The target was a DM2 domain-containing protein from flowering plants (Mesangiospermae), and the sequence used may represent only one domain of it. The binder was an antibody Fv, with numbering sequential along each chain.

Target sequence: MLSSGSIKPAQKERKPKKEREASDESPRKGKRQKGSTGFLAPLQLSDALMKFIGTGETELPRSDVVKRIWDYIKENNLQDPADKRNIICDEKLKELFEVDYFTGFTVSKLLTAHFIKMK

Starting design: VH: EVQLVESGGGLVQPGGSLRLSCAASGFTSSSSPFHWVRQAPGKGLEWVASIRPRKGTTSYADSVKGRFTISADTSKNTAYLQMNSLRAEDTAVYYCARLQPVRDPVTGYLLLRVYWGQGTLVTVSS VL: DIQMTQSPSSLSASVGDRVTITCRASQSVGPFFAWYQQKPGKAPKLLIYSATTLDSGVPSRFSGSRSGTDFTLTISSLQPEDFATYYCQQHYSLPWTFGQGTKVEIK

Here is the predicted structure of the unmutated complex.
């Protein structure tokens, strides 16, 4: 059995800036990293995850998949209303995770096996 | 109809072996873990082992580690408990159990119901 | 491991009595909790699953309640067929753990 809630959002800090300075358009290396090092980089999906999602993508970022899993959980009333940290798997989610239930913060851990590392 | 049927129990001498089977039918998913729970005569219930049938991930009670092996055959929707080096304290009725989600028709939320088999008796007699 | 402390270990009651059995989990188990009735020589029979939901075919005199880590099985008016041993169980985490049982006997 897994006991965890949903992934905590990344910490954000903001500092408003009132000064406008000419921005130097030096080329930043865009996101060139793919696969195992980038949290937002698309990764190849396992067959089970592709079947679960069902929209044809073969690669998606982890963050996108986590959002889609949570959208599915909420849309299908899979949270325990008395304690929304507890998720009971329906048949479709059980085919993906192979557990009867989990705590929401373990979603990323459960998904790790479903992202295929590039060679 | 959801069903779990245990078989393979019997009388065995200490140090002997037995293999129990749990055949499942009527479950909505073949991916649900199988669980073995035992009850010694006049005693309470003790969890023994679990398996995720497709991944093959297993867990064991400390009292049986190294002696018992749980396995599954997903094509037959069946789990097995291989019991080796049996001891008198392993004498018990062995039950198979599984969970299945059930929709509450009033609220629409899922609930987890536990299903049990009828049990199979294992007697380890010196 | 989650400890399930069931009380009382036994009680004597008459037909028609209200009977209350309690079970305390050593940590939160959410709704992953069940009550069973067991008669000699029989498998445990599920009474209540998800802490408060009455299983199909179980008489309405049985009810379950939950407050935090405390769980209660109540029989509102004890009947002759209710003399049995009752067990609580958590299936929140492995190992699954059970209360030690409450034997309900005729007075």
């Amino acid at each position: 059995m897994l006991s965890s809630g949903s992934i905590k959002p990344a910490q954000k800090e903001r500092k408003p800036k009132k000064e406008r300075e000419a921005s130097d358009e030096s080329p930043r290396k865009g996101k060139r990293q793919k696969g195992s090092t980038g949290f937002l980089a698309p990764l190849q999906l396992s067959d089970a995850l592709m079947k679960f999602i069902g929209t044809g993508e073969t690669e998606l970022p982890r963050s996108d998949v986590v959002k889609r899993i949570w959208d599915y959980i909420k849309e299908n009333n899979l949270q325990d209303p008395a304690d929304k940290r507890n998720i009971i798997c329906d048949e479709k989610l059980k085919e993906l995770f192979e557990v009867d239930y989990f705590t929401g913060f373990t979603v990323s851990k459960l998904l790790t096996a479903h992202f295929i590392k590039m060679k | 109809e959801v069903q779990l049927v245990e078989s393979g129990g019997g009388l065995v001498q200490p140090g002997g072996s037995l293999r129990l089977s749990c055949a499942a039918s009527g479950f909505t998913s073949s991916s649900s873990p199988f669980h073995w729970v035992r009850q010694a005569p006049g005693k309470g219930l003790e969890w023994v082992a679990s398996i995720r049938p497709r991944k093959g991930t297993t867990s064991y009670a400390d009292s049986v580690k190294g002696r018992f092996t749980i396995s599954a055959d997903t094509s037959k929707n069946t789990a097995y408990l291989q019991m080796n080096s049996l001891r008198a304290e392993d004498t018990a009725v062995y039950y198979c159990a599984r969970l299945q989600p059930v929709r509450d028709p009033v609220t629409g939320y899922l609930l987890l119901r536990v299903y049990w088999g009828q049990g199979t008796l294992v007697t380890v007699s010196s | 491991d989650i400890q399930m402390t069931q009380s009382p270990s036994s009680l004597s009651a008459s037909v028609g009595d209200r009977v209350t059995i309690t079970c305390r989990a050593s940590q939160s188990v959410g709704p992953f909790f069940a009550w069973y009735q067991q008669k000699p020589g029989k498998a445990p029979k599920l009474l209540i699953y998800s802490a408060t939901t009455l299983d199909s075919g179980v008489p309405s005199r049985f009810s379950g309640s939950r407050s935090g880590t405390d769980f209660t099985l109540t029989i509102s008016s004890l009947q002759p067929e209710d003399f049995a041993t009752y067990y609580c169980q958590q299936h929140y985490s492995l190992p699954w753990t059970f209360g030690q049982g409450t034997k309900v006997e005729i007075k």

The site included an acidic stretch of the target, from D90 to D100, interrupted by the helical residue K94. Alongside lay the strand residues N86, I88 and Y101, and a mostly looped segment from N76 to P81. All structures described here were modelled, and every gain, loss or neutral effect was a computed estimate rather than a measurement.

## Candidate 1

Heavy-chain S29E and L112W together reduced predicted binding. The serine had hydrogen-bonded to target E95, whereas the glutamate sat near the like charge of target E91. The leucine had rested against target I88, D100 and Y101; the larger tryptophan lay against E91 and K94 and bonded to the C89 backbone in a shifted pose. Either charge repulsion or the lost hydrophobic fit could have been responsible, and the starting design was retained.

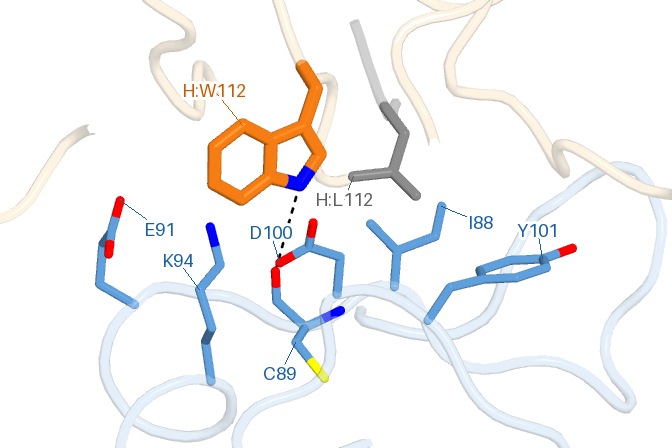
Heavy-chain L112W near target I88, K94 and Y101, with the old side chain gray, the new one orange and target residues blue. Here and below, any dashes link polar atoms that lie close in one sampled model; the discussion ignores those that don't recur across predictions.

## Candidate 2

Combining heavy-chain L110K with light-chain H91F caused a large predicted loss, and the complex could not be modelled with confidence. The leucine had nestled against target L78, I88 and D90, while the histidine only grazed target Y101. Placing a charge on a largely hydrophobic patch was a plausible cause, but its effect could not be separated from that of the phenylalanine.

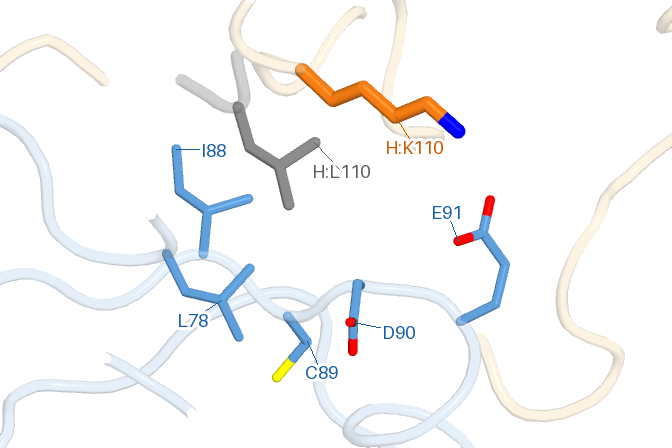
Heavy-chain L110K near target L78, I88 and D90, with the variant superimposed on the earlier design's pose.

## Candidate 3

With heavy-chain S31G and K55R, predicted binding was essentially unchanged. Glycine gave up the serine's hydrogen bond to target E95 and its packing against E98. Arginine replaced the lysine's backbone hydrogen bond to target E98 with a salt bridge. The changes may have offset each other or mattered little, and neither was kept.

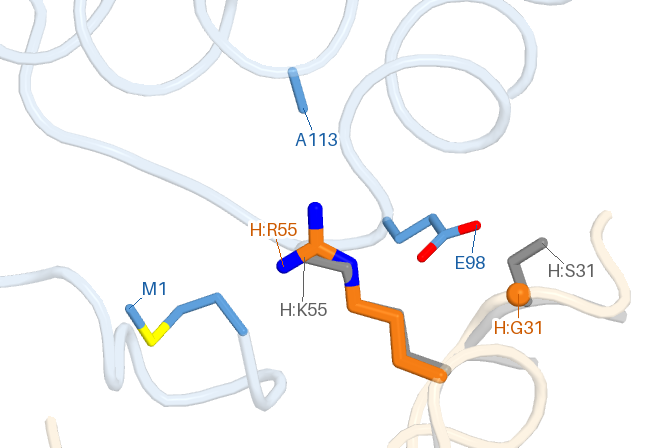
Heavy-chain S31G and K55R near target E98, with the old binder superimposed on the new pose.

## Candidate 4

Predicted affinity fell with heavy-chain S32P and L99P. The first removed a hydrogen bond to target K94, and the second exchanged contact with target D100 for contact with M1. The pose moved, and new salt bridges elsewhere did not compensate. Proline cannot donate a hydrogen bond and restricts the backbone, so either substitution may have disturbed its loop.

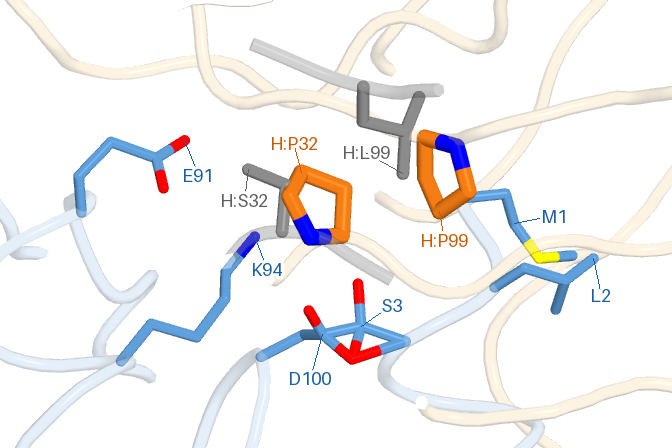
Heavy-chain L99P and S32P near target M1, K94 and D100.

## Candidate 5

Heavy-chain R103H alone made the antibody less likely to bind, by the model. Arginine had hydrogen-bonded to the backbone of target N76, whereas histidine made no lasting contact. The shorter side chain probably could not reach that far, so the arginine stayed.

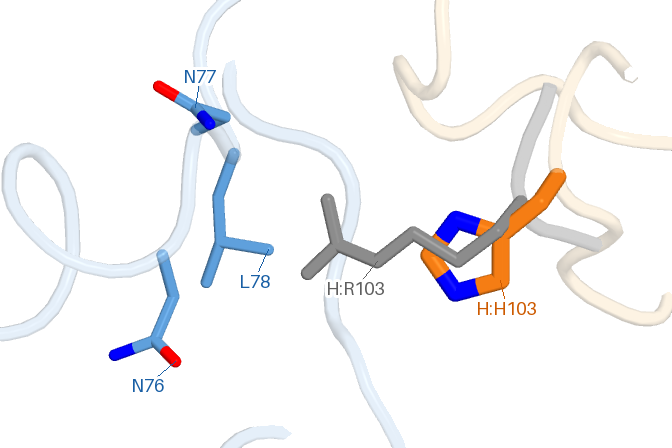
Heavy-chain R103H beside target N76, N77 and L78.

## Candidate 6

Heavy-chain P33N and G108D improved predicted binding. Asparagine, like the proline before it, only brushed target E98 and D100. Aspartate formed a hydrogen bond to target N77, which glycine had scarcely contacted. Heavy-chain L110 also gained a backbone-to-backbone hydrogen bond with N77, and light-chain R66 formed a salt bridge with target D80, although several contacts with E98 disappeared.

A closer hold on the target's N77–D80 loop may have explained the gain, but neither substitution was tested alone. Both were carried forward as the best design so far.

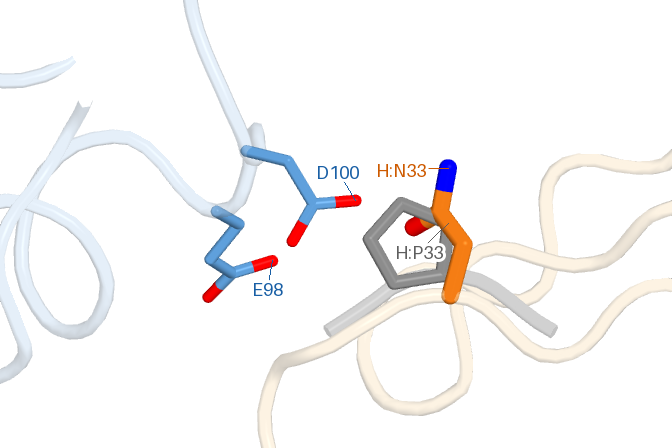
Heavy-chain P33N near target E98 and D100.

## Candidate 7

Heavy-chain S31Y left predicted affinity about the same. Serine had touched target K94 and hydrogen-bonded to E95; tyrosine lost that bond but spread across K94, E95 and E98. Broader packing apparently served about as well as the polar contact, and the substitution was not adopted.

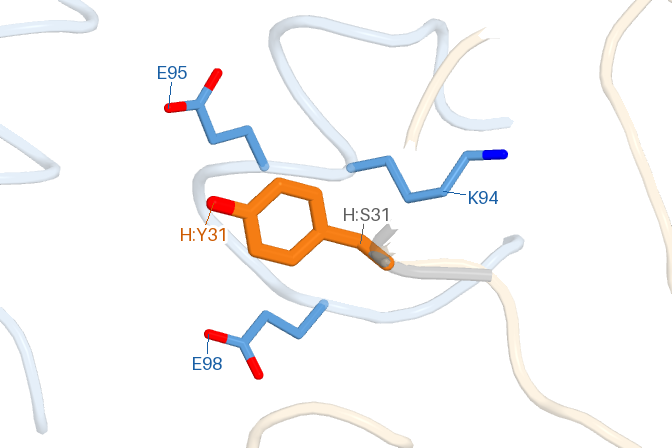
Heavy-chain S31Y beside target K94, E95 and E98.

## Candidate 8

Heavy-chain R52Q with light-chain Y92W produced a predicted loss. The arginine had made only marginal contact, while glutamine reached target M1 and the E98 backbone. Tryptophan kept the tyrosine's packing and backbone hydrogen bond with target Y101 and added contact with P9 and T103. These added contacts did not explain the result, although the pose shifted and removing a positive charge near an acidic surface may have been costly.

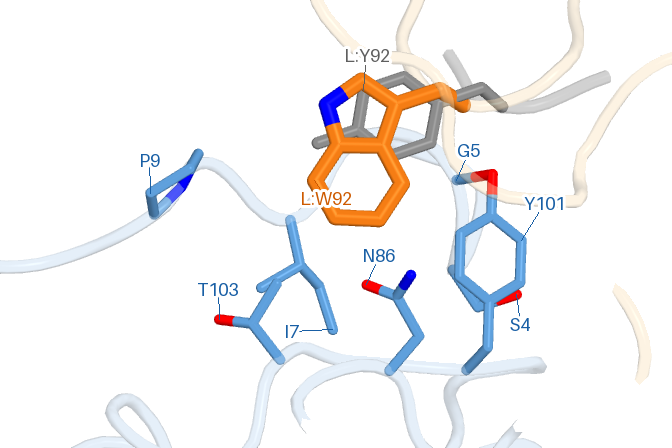
Light-chain Y92W near target P9, Y101 and T103.

## Candidate 9

Predicted affinity rose with heavy-chain T28A and S31V. Alanine remained against target E91 without the threonine's hydrogen bond, and valine remained against target K94 without the serine's bond to E95. In the adjusted pose, heavy-chain S29 bonded to E91 and heavy-chain R54 recovered a salt bridge with target E98.

Valine may have suited the aliphatic stem of the lysine, or the pair may have let neighboring residues settle more favorably. Both substitutions joined the best design so far.

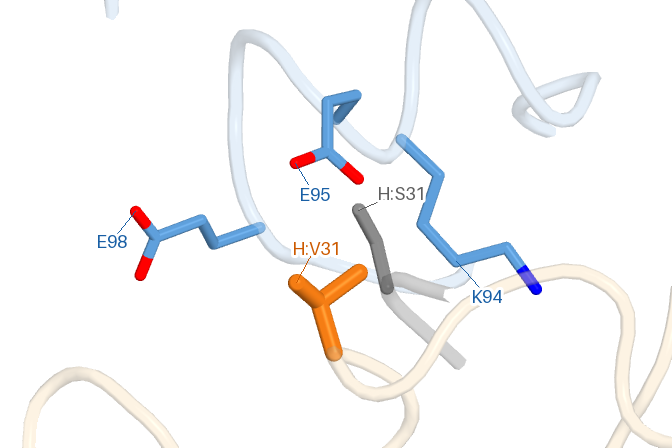
Heavy-chain S31V beside target K94, E95 and E98.

## Candidate 10

Heavy-chain S29L, together with the reversion V31S, reduced predicted binding. Leucine lost the hydrogen bond to target E91 and found no stable partner, while the restored serine retained little of the valine's contact with target K94. As the pose moved, heavy-chain R54 lost its salt bridge with target E95, and heavy-chain R98 approached the like charge of K94. As with candidate 1, the result was consistent with a preference for a small polar residue at heavy-chain position 29, without isolating it.

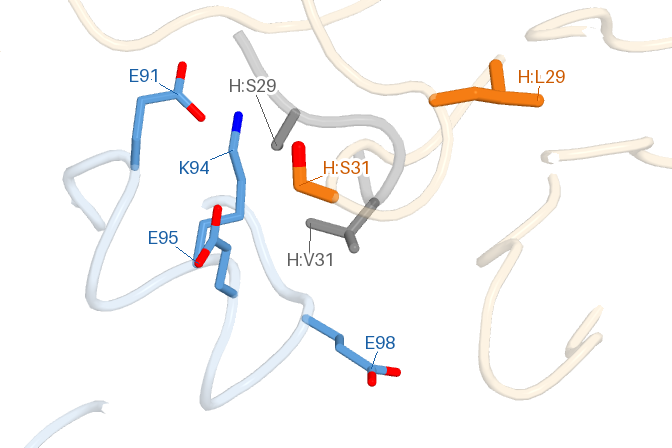
Heavy-chain V31S and S29L near target E91, K94 and E95.

## Candidate 11

Pairing the heavy-chain reversion D108G with light-chain Y92H made no appreciable difference to predicted binding. Glycine lost the hydrogen bond to target N77. Histidine preserved the backbone bond to target Y101 but not the tyrosine's packing. The aspartate therefore appeared dispensable here, cautioning against crediting it alone for candidate 6. The best design so far kept both the aspartate and the tyrosine.

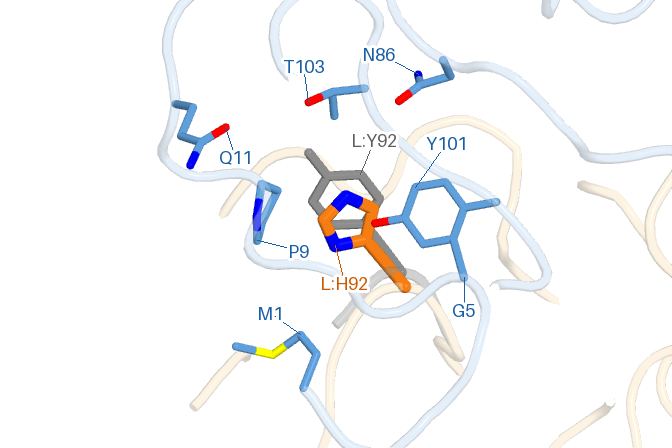
Light-chain Y92H near target N86, Y101 and T103.

## Candidate 12

Heavy-chain P101D gave a predicted gain on its own. Proline had rested against target D90 and K94, whereas aspartate formed a salt bridge with K94, despite lying near the like charge of E91. The pose shifted, and heavy-chain Q100 gained a hydrogen bond to E91, while heavy-chain S32 lost its bond to K94 and heavy-chain R54 lost contact with target E98.

Pairing with the lysine in this acidic stretch probably outweighed the repulsion, and releasing the proline's backbone constraint may also have helped. The substitution was carried forward.

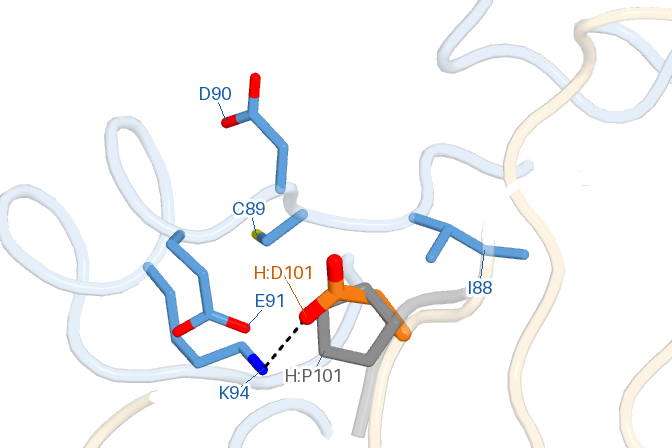
Heavy-chain P101D beside target D90, E91 and K94.

## Candidate 13

Predicted binding was unchanged by light-chain S93A. Both residues only skimmed target Y101, suggesting that the hydroxyl contributed little. The serine was retained.

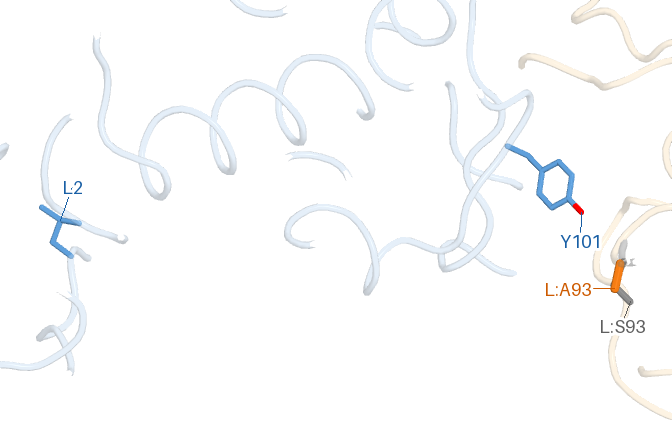
Light-chain S93A near target L2 and Y101.

## Candidate 14

Heavy-chain Y109S and light-chain S28N made the antibody far less likely to bind, by the model. Tyrosine had lain against target N77 and P81, but serine reached only P81, and the shifted pose lacked the backbone bond between heavy-chain L110 and N77. The light-chain position remained peripheral, near target D83. Losing the ring that covered this target loop was the likelier cause, although it was not tested separately.

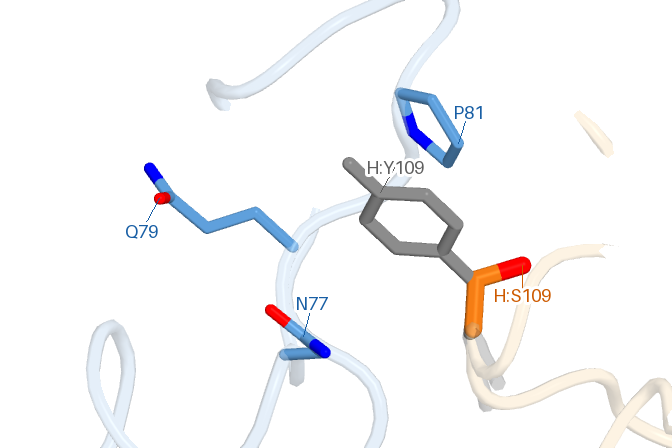
Heavy-chain Y109S beside target N77, Q79 and P81.

## Candidate 15

The heavy-chain reversion A28T, combined with light-chain S93A, was neutral for predicted affinity. Threonine made less contact with target E91 than alanine had, and the light-chain position stayed marginal. In the shifted pose, heavy-chain S29 switched its hydrogen bond from target E91 to E95, while heavy-chain Q100 lost its bond to E91 and heavy-chain D101 moved away from that like charge. The polar contacts here seemed interchangeable, and neither substitution was kept.

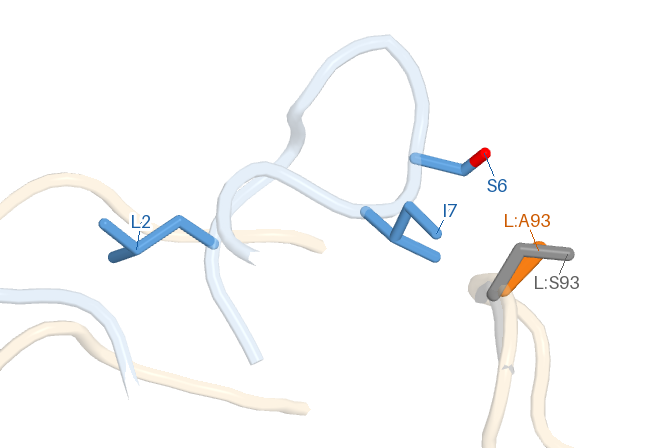
Light-chain S93A near target L2, S6 and I7.

## Candidate 16

Heavy-chain A28T with light-chain F32L also left predicted binding about level. Threonine again only grazed target E91, and the hydrogen bonds from heavy-chain S29 and Q100 to that residue disappeared. Leucine kept the phenylalanine's contact with target Y101 but not with N86 or I88. The pair was not adopted, but its neutrality further suggested that alanine at heavy-chain position 28 was not essential.

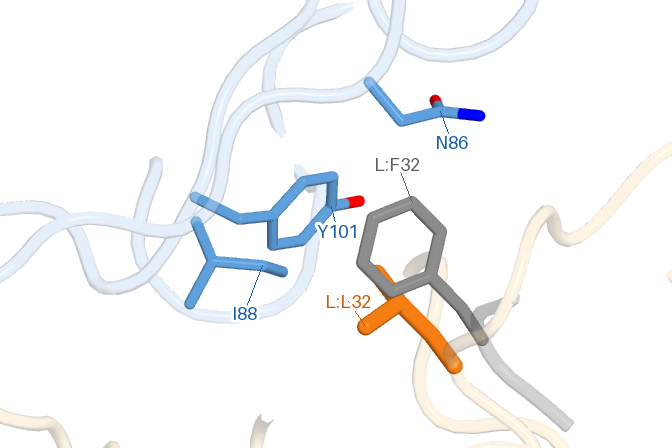
Light-chain F32L beside target N86, I88 and Y101.

## Candidate 17

Tested alone, light-chain F32L neither raised nor lowered predicted affinity appreciably. Leucine again contacted only target Y101, and heavy-chain D108 lost a backbone hydrogen bond to target N77. A smaller hydrophobic side chain appeared sufficient, though it offered no advantage.

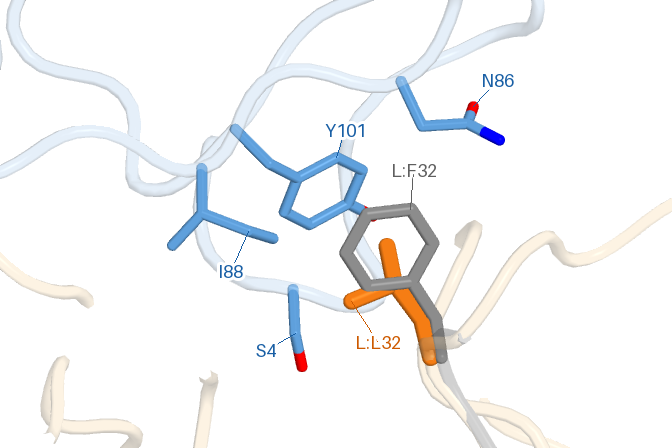
Light-chain F32L near target S4, N86, I88 and Y101.

## The final design and the target's preferences

The best design overall was candidate 12, carrying heavy-chain T28A, S31V, P33N, P101D and G108D. Its predicted binding was greatly improved over the starting design, and its interface was modelled with confidence. Both chains also contacted the target's N-terminal residues, whose contribution was not isolated.

Final design: VH: EVQLVESGGGLVQPGGSLRLSCAASGFASSVSNFHWVRQAPGKGLEWVASIRPRKGTTSYADSVKGRFTISADTSKNTAYLQMNSLRAEDTAVYYCARLQDVRDPVTDYLLLRVYWGQGTLVTVSS VL: DIQMTQSPSSLSASVGDRVTITCRASQSVGPFFAWYQQKPGKAPKLLIYSATTLDSGVPSRFSGSRSGTDFTLTISSLQPEDFATYYCQQHYSLPWTFGQGTKVEIK

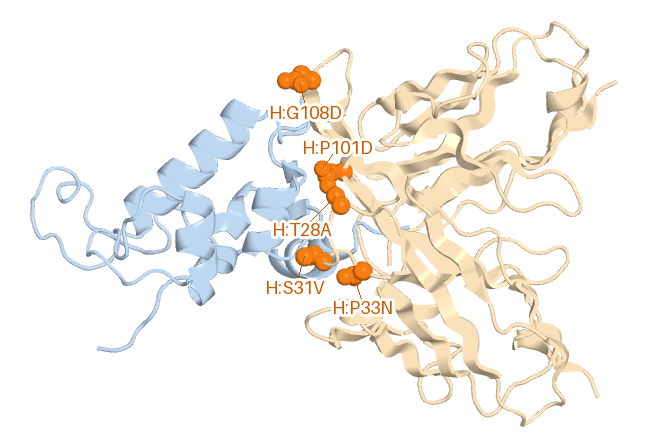
The whole final complex, with the target pale blue, the binder pale orange and side chains that differ from the starting design shown as orange spheres.

The predictions favored an interface carried by the third heavy-chain loop. Single substitutions supported an aspartate at heavy-chain position 101, paired with target K94, and a long hydrogen-bond donor at heavy-chain R103, reaching the target N76 backbone. Paired substitutions suggested keeping the aromatic heavy-chain Y109 over target N77 and P81, and the hydrophobic heavy-chain L110 and L112 around target I88. Along the acidic stretch, the favored heavy-chain arrangement was a small polar S29, a compact V31 against target K94, and positive R52 and R54 facing target E98 and E95. Heavy-chain positions 28 and 108 and light-chain positions 32 and 93 tolerated the alternatives tried.

The predictions disfavored shortening heavy-chain R103 to histidine. On the less certain evidence of pairs, they also argued against charge or extra bulk at the heavy-chain leucines around target I88, removal of the heavy-chain Y109 ring, glutamate or leucine at heavy-chain position 29, and prolines at heavy-chain positions 32 and 99.